User: A loop proline sits beside a leucine-rich helix at this site on a polyketide cyclase. How does my 63-residue minibinder meet that surface?

Target: MRFVESVEIAADIDRVWAVQTDVERWPEWTPSVTSARWLAPGPVTLGSSARLEQPGLRPAVWRVTEIDPPYGFVWESDSPGVHSRGEHRLVPLHDGRVRAELVMAQTGPLSGPVGLLLGRTIRRYLRQEADGLRRRCERD

Starting binder: MKYTFDPDDPEERRRIIRKIGEYLRQIFDEKVVEALLARLQAPDGKEALAEFAELLIAYLESQ

The predicted pose of the binder on its target:
């Protein structure tokens, strides 16, 4: 199963990238994350892992498997029978704005029934993350 | 190899609901698990329960 959200942000790409990769501050701007902590000190890079807490869900560990500053990163998490891939992409637009694209992709033998149970929640959390990122980047 | 869940056996149904609950607690908080199990046990949840049961049994036996 694959869930997609996007938002257009009136900020330069380096600012959007800095906000989006500062994962430990996500609870400040999206209600979809209540806590986030990197498991090791140092710069965020390939292999960095974070413990994430979200409303209604058990804590999960997400590991960065792709990173291409300032254009995107991917992180992945496993639960029994379900593999989850969170994709984050930033696309510069011709008018100077940035489009942020968020994808949640789930695979594995139990991804069907779990996706049916979680799908509305996943879409809501992606929308909250997208809207929160925009608001944070655009500064009121 | 063929493993089937008998949805008409009350003892099997009770057992599978327990197994689904144990599985879901690895993903969801307890209050959410209780709500999801209630949906699966409602009359309009019977097909979803049977499909989940078959997939979960197969997954657990493959581990």
């Amino acid at each position: 199963m694959r869930f997609v959200e996007s938002v257009e942000i009136a900020a330069d790409i380096d600012r959007v990238w800095a906000v989006q990769t500062d994962v430990e501050r996500w609870p400040e701007w999206t209600p979809s994350v209540t806590s986030a902590r990197w498991l090791a000190p140092g710069p965020v890079t390939l292999g960095s892992s974070a413990r994430l807490e979200q409303p209604g869900l058990r804590p999960a560990v997400w590991r960065v498997t792709e990173i291409d500053p300032p254009y995107g990163f991917v992180w992945e998490s496993d639960s029994p029978g379900v593999h989850s891939r969170g994709e984050h992409r930033l696309v510069p637009l011709h008018d100077g704005r940035v489009r942020a694209e968020l994808v949640m992709a789930q695979t594995g033998p139990l991804s069907g029934p779990v996706g049916l149970l979680l799908g509305r929640t996943i879409r809501r959390y992606l929308r909250q993350e997208a809207d929160g990122l925009r608001r944070r980047c655009e500064r009121d | 190899m063929k493993y089937t869940f008998d949805p008409d056996d009350p003892e099997e149904r009770r057992r599978i609901i327990r197994k689904i609950g144990e599985y879901l607690r690895q993903i969801f908080d307890e209050k959410v698990v209780e709500a999801l199990l209630a949906r699966l046990q409602a009359p309009d949840g019977k097909e979803a329960l049977a499909e989940f049961a078959e997939l979960l049994i197969a997954y657990l036996e493959s581990q």

Advisor: That proline is the target's Pro80. Binder Tyr23 and Tyr59 rest against it, hydrogen bonding to the backbone of target Pro80 and Gly81, respectively. Binder Leu24, Ile27, Phe28, Leu36, Phe52 and Leu55 cover the nonpolar helix, while the backbones of binder Ile27 and Asp29 pair with those of target Arg58 and Gly56. All structures and outcomes here are computed, with no experiment behind them.

User: In the first round, what do Y23W, R39A and L55V do to affinity?

Advisor: They lower predicted affinity sharply. Binder Trp23 keeps the hydrogen bond to target Pro80 but no longer packs against it. Ala39 gives up a faint contact with target Leu117, and Val55 adds target Leu110. No single change can be blamed.

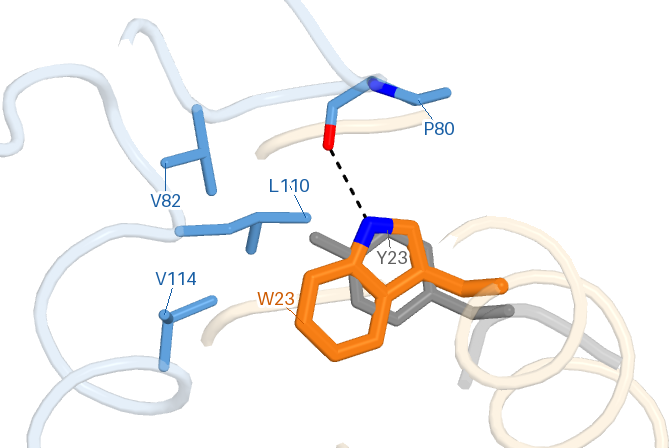
Y23W beside target Pro80, Val82, Leu110 and Val114, with the old side chain gray, the new one orange and the target's residues blue. These views use one predicted model apiece and draw its polar contacts as dashes; the text goes by what most predictions agree on, which may be fewer bonds.

User: Do L24V, F28M and L55Q push affinity up or down?

Advisor: Far down, in the prediction. Binder Val24 only grazes target Leu117, Met28 keeps target Leu118 but loses Leu57, and Gln55 stays on target Pro113. Thinner nonpolar coverage may be the cost.

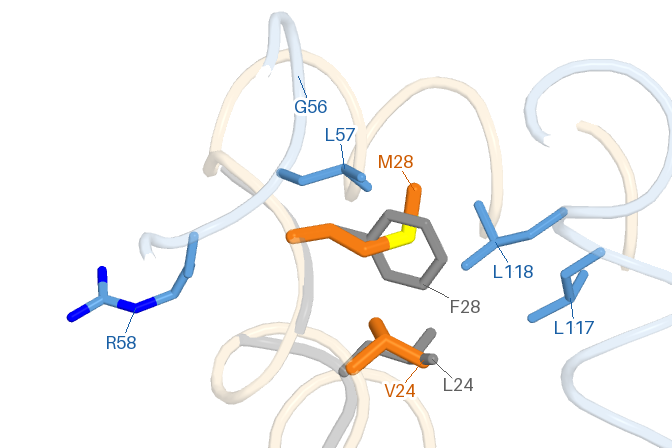
F28M and L24V near target Leu57, Leu117 and Leu118.

User: Would you expect L55K to loosen the binder's hold?

Advisor: No, the predicted hold is about the same, so Leu55 stays. Binder Lys55 still lies against target Pro113, probably using the hydrocarbon part of its side chain.

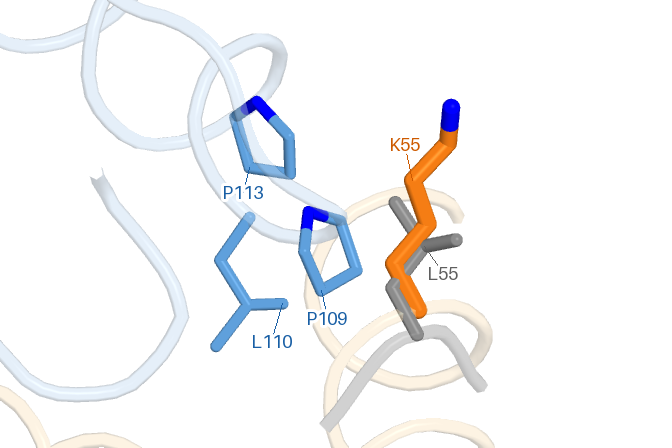
L55K beside target Pro109, Leu110 and Pro113.

User: Is the variant with Y23R, R25V and F28I better, worse or a tie?

Advisor: Predicted to be far worse. It has no reliable placement, so its contacts are unknown. Putting a charge where binder Tyr23 meets target Pro80, Leu110 and Val114 is one plausible cause.

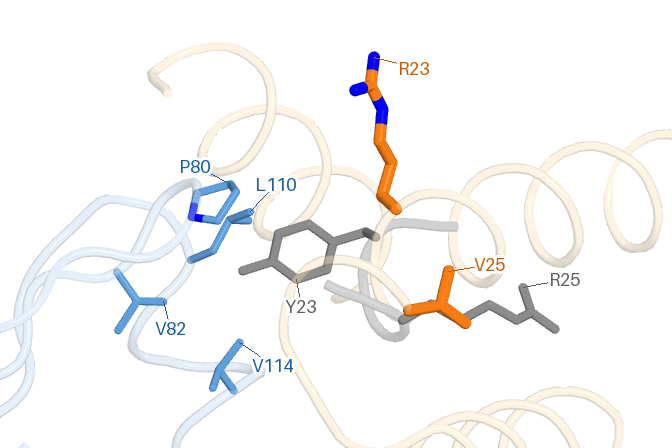
Y23R and R25V, overlaid on the earlier design's pose, with target Pro80, Leu110 and Val114.

User: Do Y23W, Q26L and L55I weaken or strengthen the association?

Advisor: They greatly weaken the modelled association. Binder Trp23 keeps its hydrogen bond but trades packing on target Pro80 for Val82. Binder Leu26 settles on Pro80, Ile55 and Leu56 reach target Leu110, and Leu40 reaches target Leu117. These mostly added contacts don't explain the drop.

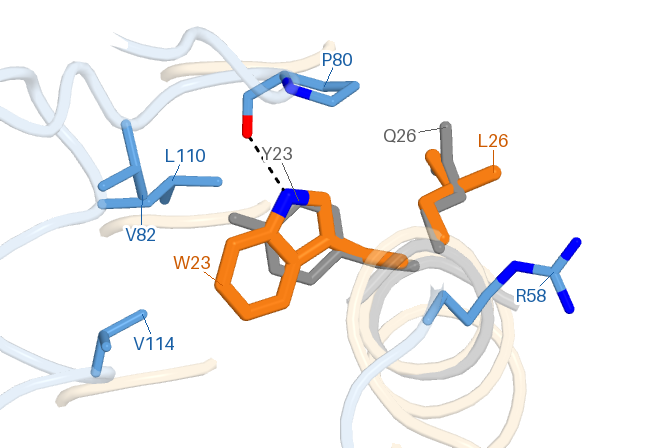
Y23W and Q26L near target Arg58, Pro80 and Val82.

User: What does Y23M alone do to affinity?

Advisor: It lowers predicted affinity steeply. Binder Met23 keeps target Leu110 but loses Val114 and Pro80, hydrogen bond included. Binder Ile27 picks up target Ser79, which apparently cannot replace the tyrosine's bridge between loop and helix.

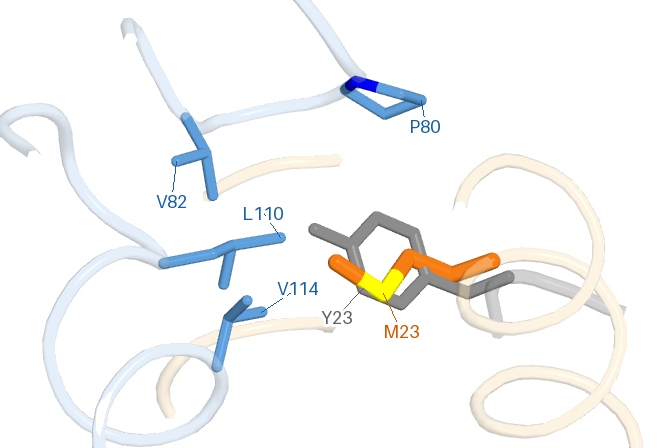
Y23M with target Pro80, Leu110 and Val114.

User: Does F52S move affinity up or down?

Advisor: Down a long way, as modelled. Binder Phe52 covers target Pro113 and Leu117, whereas serine makes no lasting contact. A small polar side chain probably leaves that greasy patch uncovered.

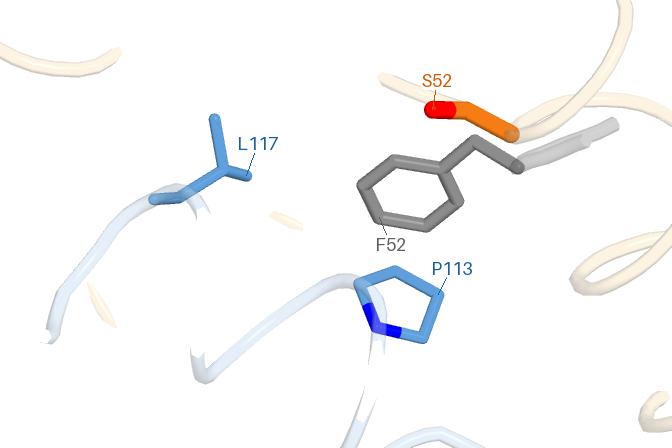
F52S opposite target Pro113 and Leu117.

User: Would L24N, D29T and L56I loosen the hold?

Advisor: Yes, the expected hold is much looser, and no dependable bound arrangement emerges. Asparagine may be too polar where binder Leu24 meets target Leu117, though replacing binder Asp29 beside target Gly56 could also matter.

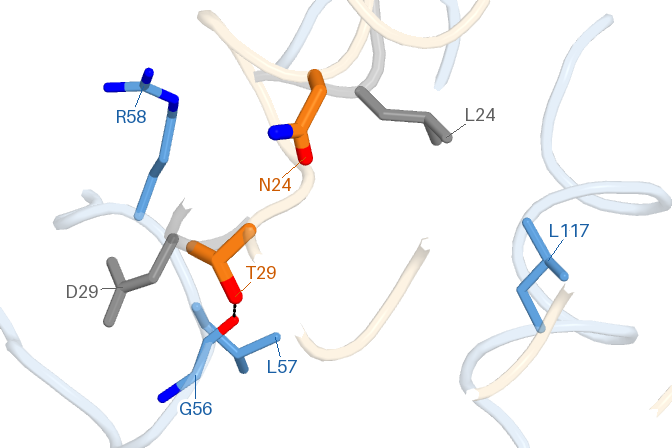
D29T and L24N near target Gly56, Leu57 and Leu117.

User: How would you tag Y23V: better, worse or tie?

Advisor: Worse, by a large predicted margin. Binder Val23 loses the hydrogen bond and merely brushes target Pro80 and Leu110. It seems too short to span the space tyrosine fills.

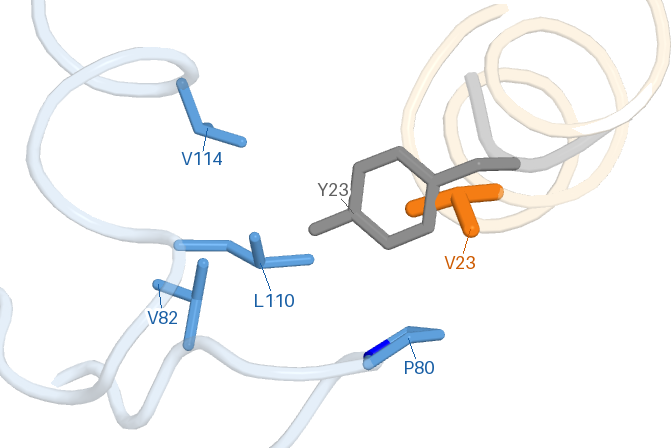
Y23V facing target Pro80, Leu110 and Val114.

User: Does Y59R weaken or strengthen the association?

Advisor: It is predicted to weaken it severely, leaving the binder's position uncertain. Binder Tyr59 lies across target Pro80, Gly81, Pro109 and Leu110. Arginine can donate hydrogen bonds, but it likely suits this uncharged surface poorly.

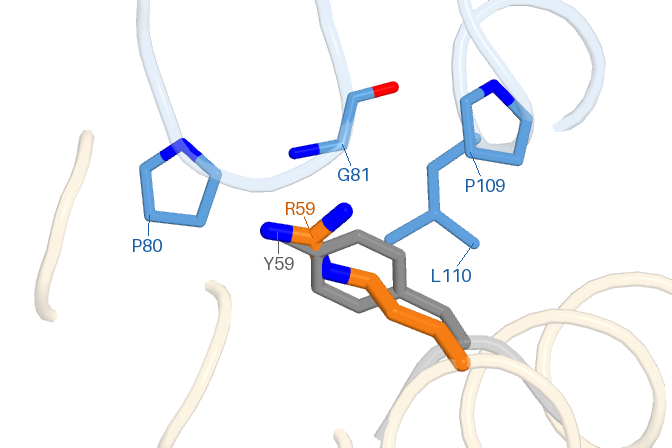
Y59R with target Pro80, Gly81, Pro109 and Leu110.

User: And what does Y59M do to affinity?

Advisor: Computed affinity falls a great deal. Binder Met59 retains target Pro109 and Leu110 but loses Pro80 and Gly81, along with the hydrogen bond. Although binder Phe52 gains target Leu110, a merely nonpolar side chain at position 59 appears insufficient.

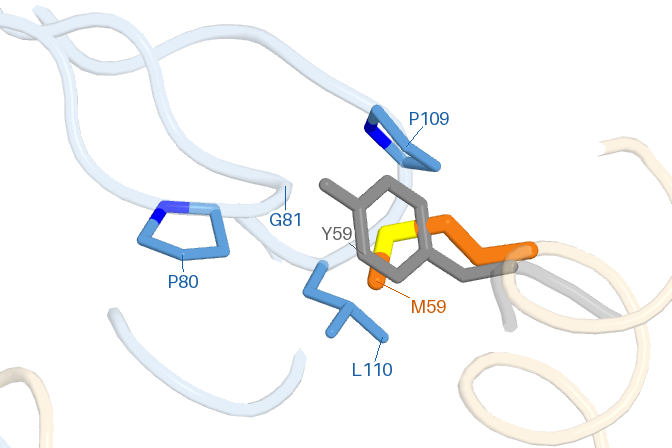
Y59M beside target Pro80, Gly81, Pro109 and Leu110.

User: Which way do I27V, F52N and L55K push affinity?

Advisor: Far down, by prediction, with no trustworthy pose. Since L55K alone is tolerated, suspicion falls on the others. F52N removes the ring covering target Pro113 and Leu117, as F52S does, but I27V may contribute.

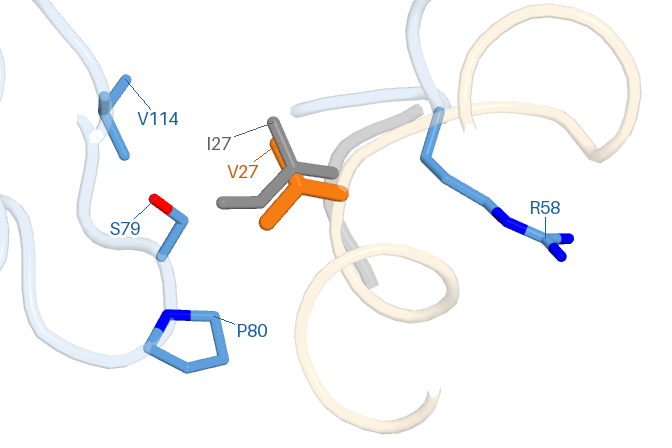
I27V near target Arg58, Ser79, Pro80 and Val114.

User: Would you expect L56F to loosen the hold?

Advisor: Yes, the modelled hold loosens. Binder Phe56 presses on target Leu110, which the leucine hardly reaches, but binder Tyr59 loses its packing against target Pro80. The added bulk may nudge that tyrosine aside.

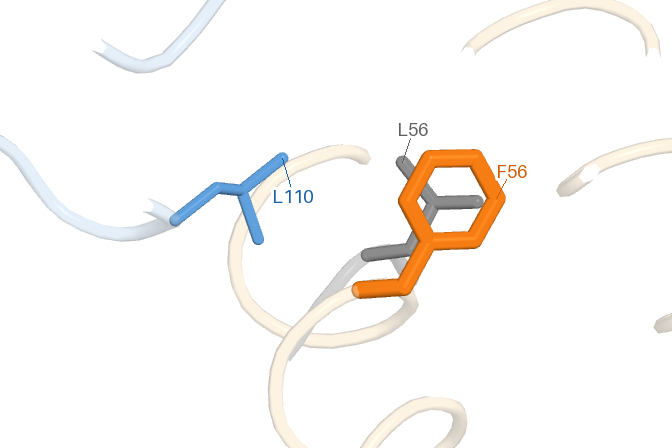
L56F next to target Leu110.

User: Better, worse or tie for F28K, V32I and L36N?

Advisor: Much worse in the prediction, which cannot place the binder reliably. Binder Phe28 ordinarily meets target Leu57 and Leu118, and Leu36 meets target Leu117. Charged and polar replacements probably match those leucines badly, though this round doesn't separate the changes.

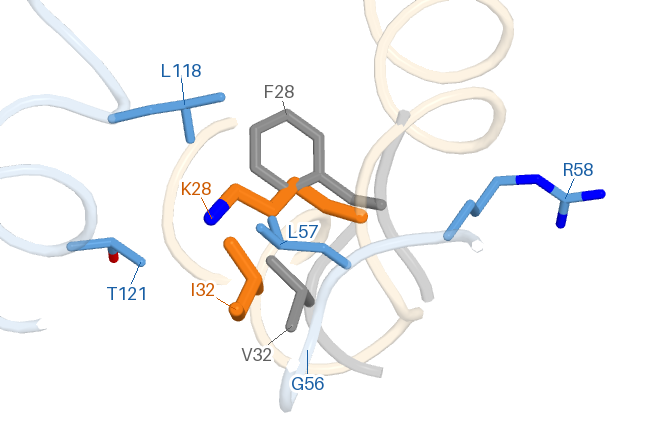
F28K and V32I near target Gly56, Leu57 and Leu118.

User: Does F28V weaken or strengthen the association?

Advisor: It strengthens the predicted association, making this the best design so far. Binder Val28 keeps target Leu118 and releases Leu57. Meanwhile, binder Arg39 now lies against target Leu117 and hydrogen bonds to the backbone of Leu116 and Leu117. The smaller side chain may let the binder settle closer to that helix.

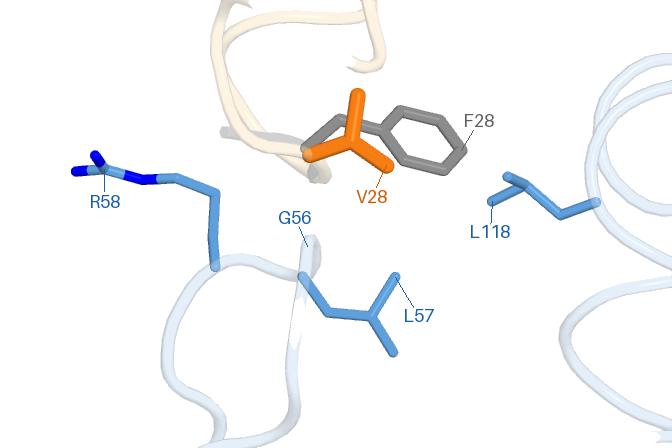
F28V beside target Gly56, Leu57, Arg58 and Leu118.

User: With F28V carried forward, what do Q26E, L36W and R39M do to affinity?

Advisor: They lower predicted affinity against the best design so far and are dropped. Binder Glu26 stays on target Pro80, but Met39 loses the arginine's hydrogen bonds and packing. Binder Trp36 spreads from target Leu117 onto Leu118, while binder Leu40 and Val28 lose those respective partners. Crowding and lost hydrogen bonds could both contribute.

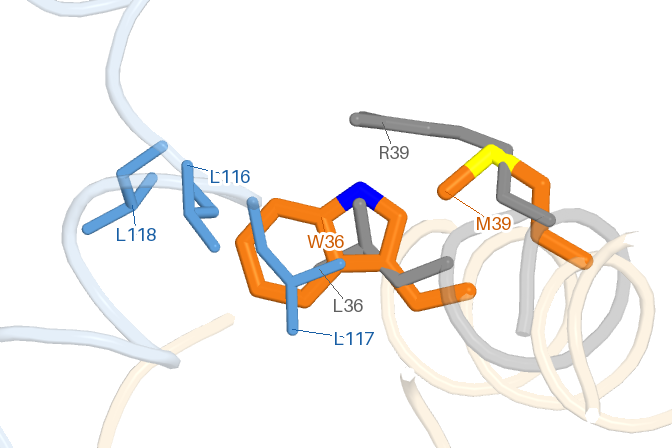
L36W and R39M with target Leu116, Leu117 and Leu118.

User: On the F28V design, do T4K, I27L and A48L send affinity up or down?

Advisor: Up, as predicted, and all are kept. Binder Leu48 reaches target Pro113, Leu116 and Leu117, where alanine has no stable contact. Binder Leu27 preserves the backbone bond to target Arg58 and the packing on Val114, while position 4 stays off the interface. The added nonpolar coverage is a plausible explanation, but A48L is never tested alone.

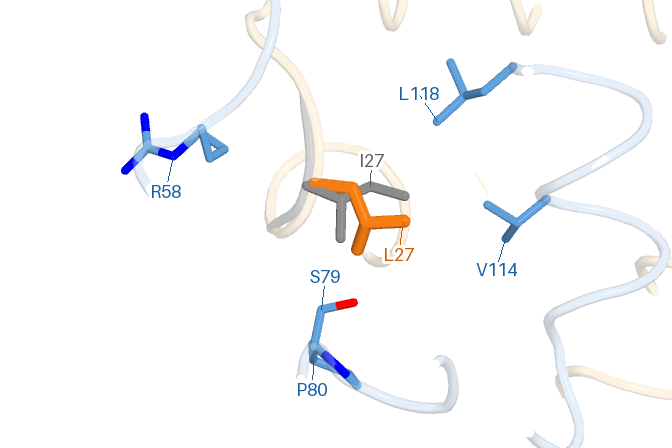
I27L among target Arg58, Pro80, Val114 and Leu118.

User: Which design is best overall?

Advisor: The one carrying T4K, I27L, F28V and A48L. It is predicted to bind far better than the start, with a confidently modelled interface.

Final binder: MKYKFDPDDPEERRRIIRKIGEYLRQLVDEKVVEALLARLQAPDGKELLAEFAELLIAYLESQ

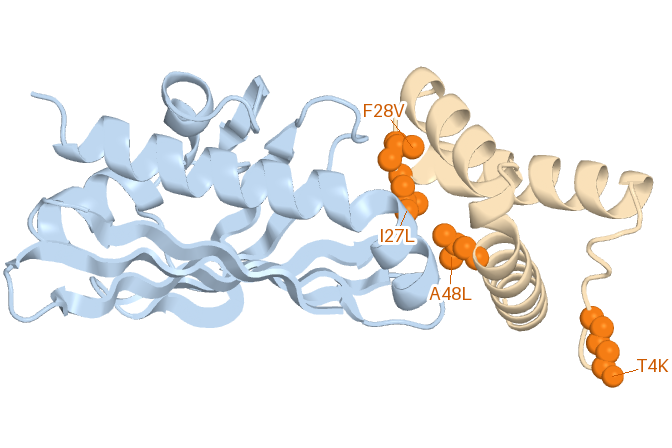
The final complex, with the target pale blue, the binder pale orange and the side chains changed by T4K, I27L, F28V and A48L as orange spheres.

User: What does this target want from a binder?

Advisor: The predictions favor tyrosines at binder positions 23 and 59, combining ring packing with hydrogen bonds to the backbone of the target's Pro80–Gly81 loop. Along the target's helix, they favor nonpolar cover from binder Phe52 and leucines at 36, 40 and 48, with compact Val28 against target Leu118 and Arg39 bonding to the backbone of target Leu117. The best design also keeps backbone pairing from binder positions 27 and 29 to target Arg58 and Gly56, while position 55 tolerates lysine.

They argue against replacing either tyrosine, swapping Phe52 for a small polar residue, or putting a bulky ring at 56. More tentatively, since those changes come in groups, they disfavor polar side chains at 24, 28 and 36, and tryptophan at 36, all facing the target's leucines.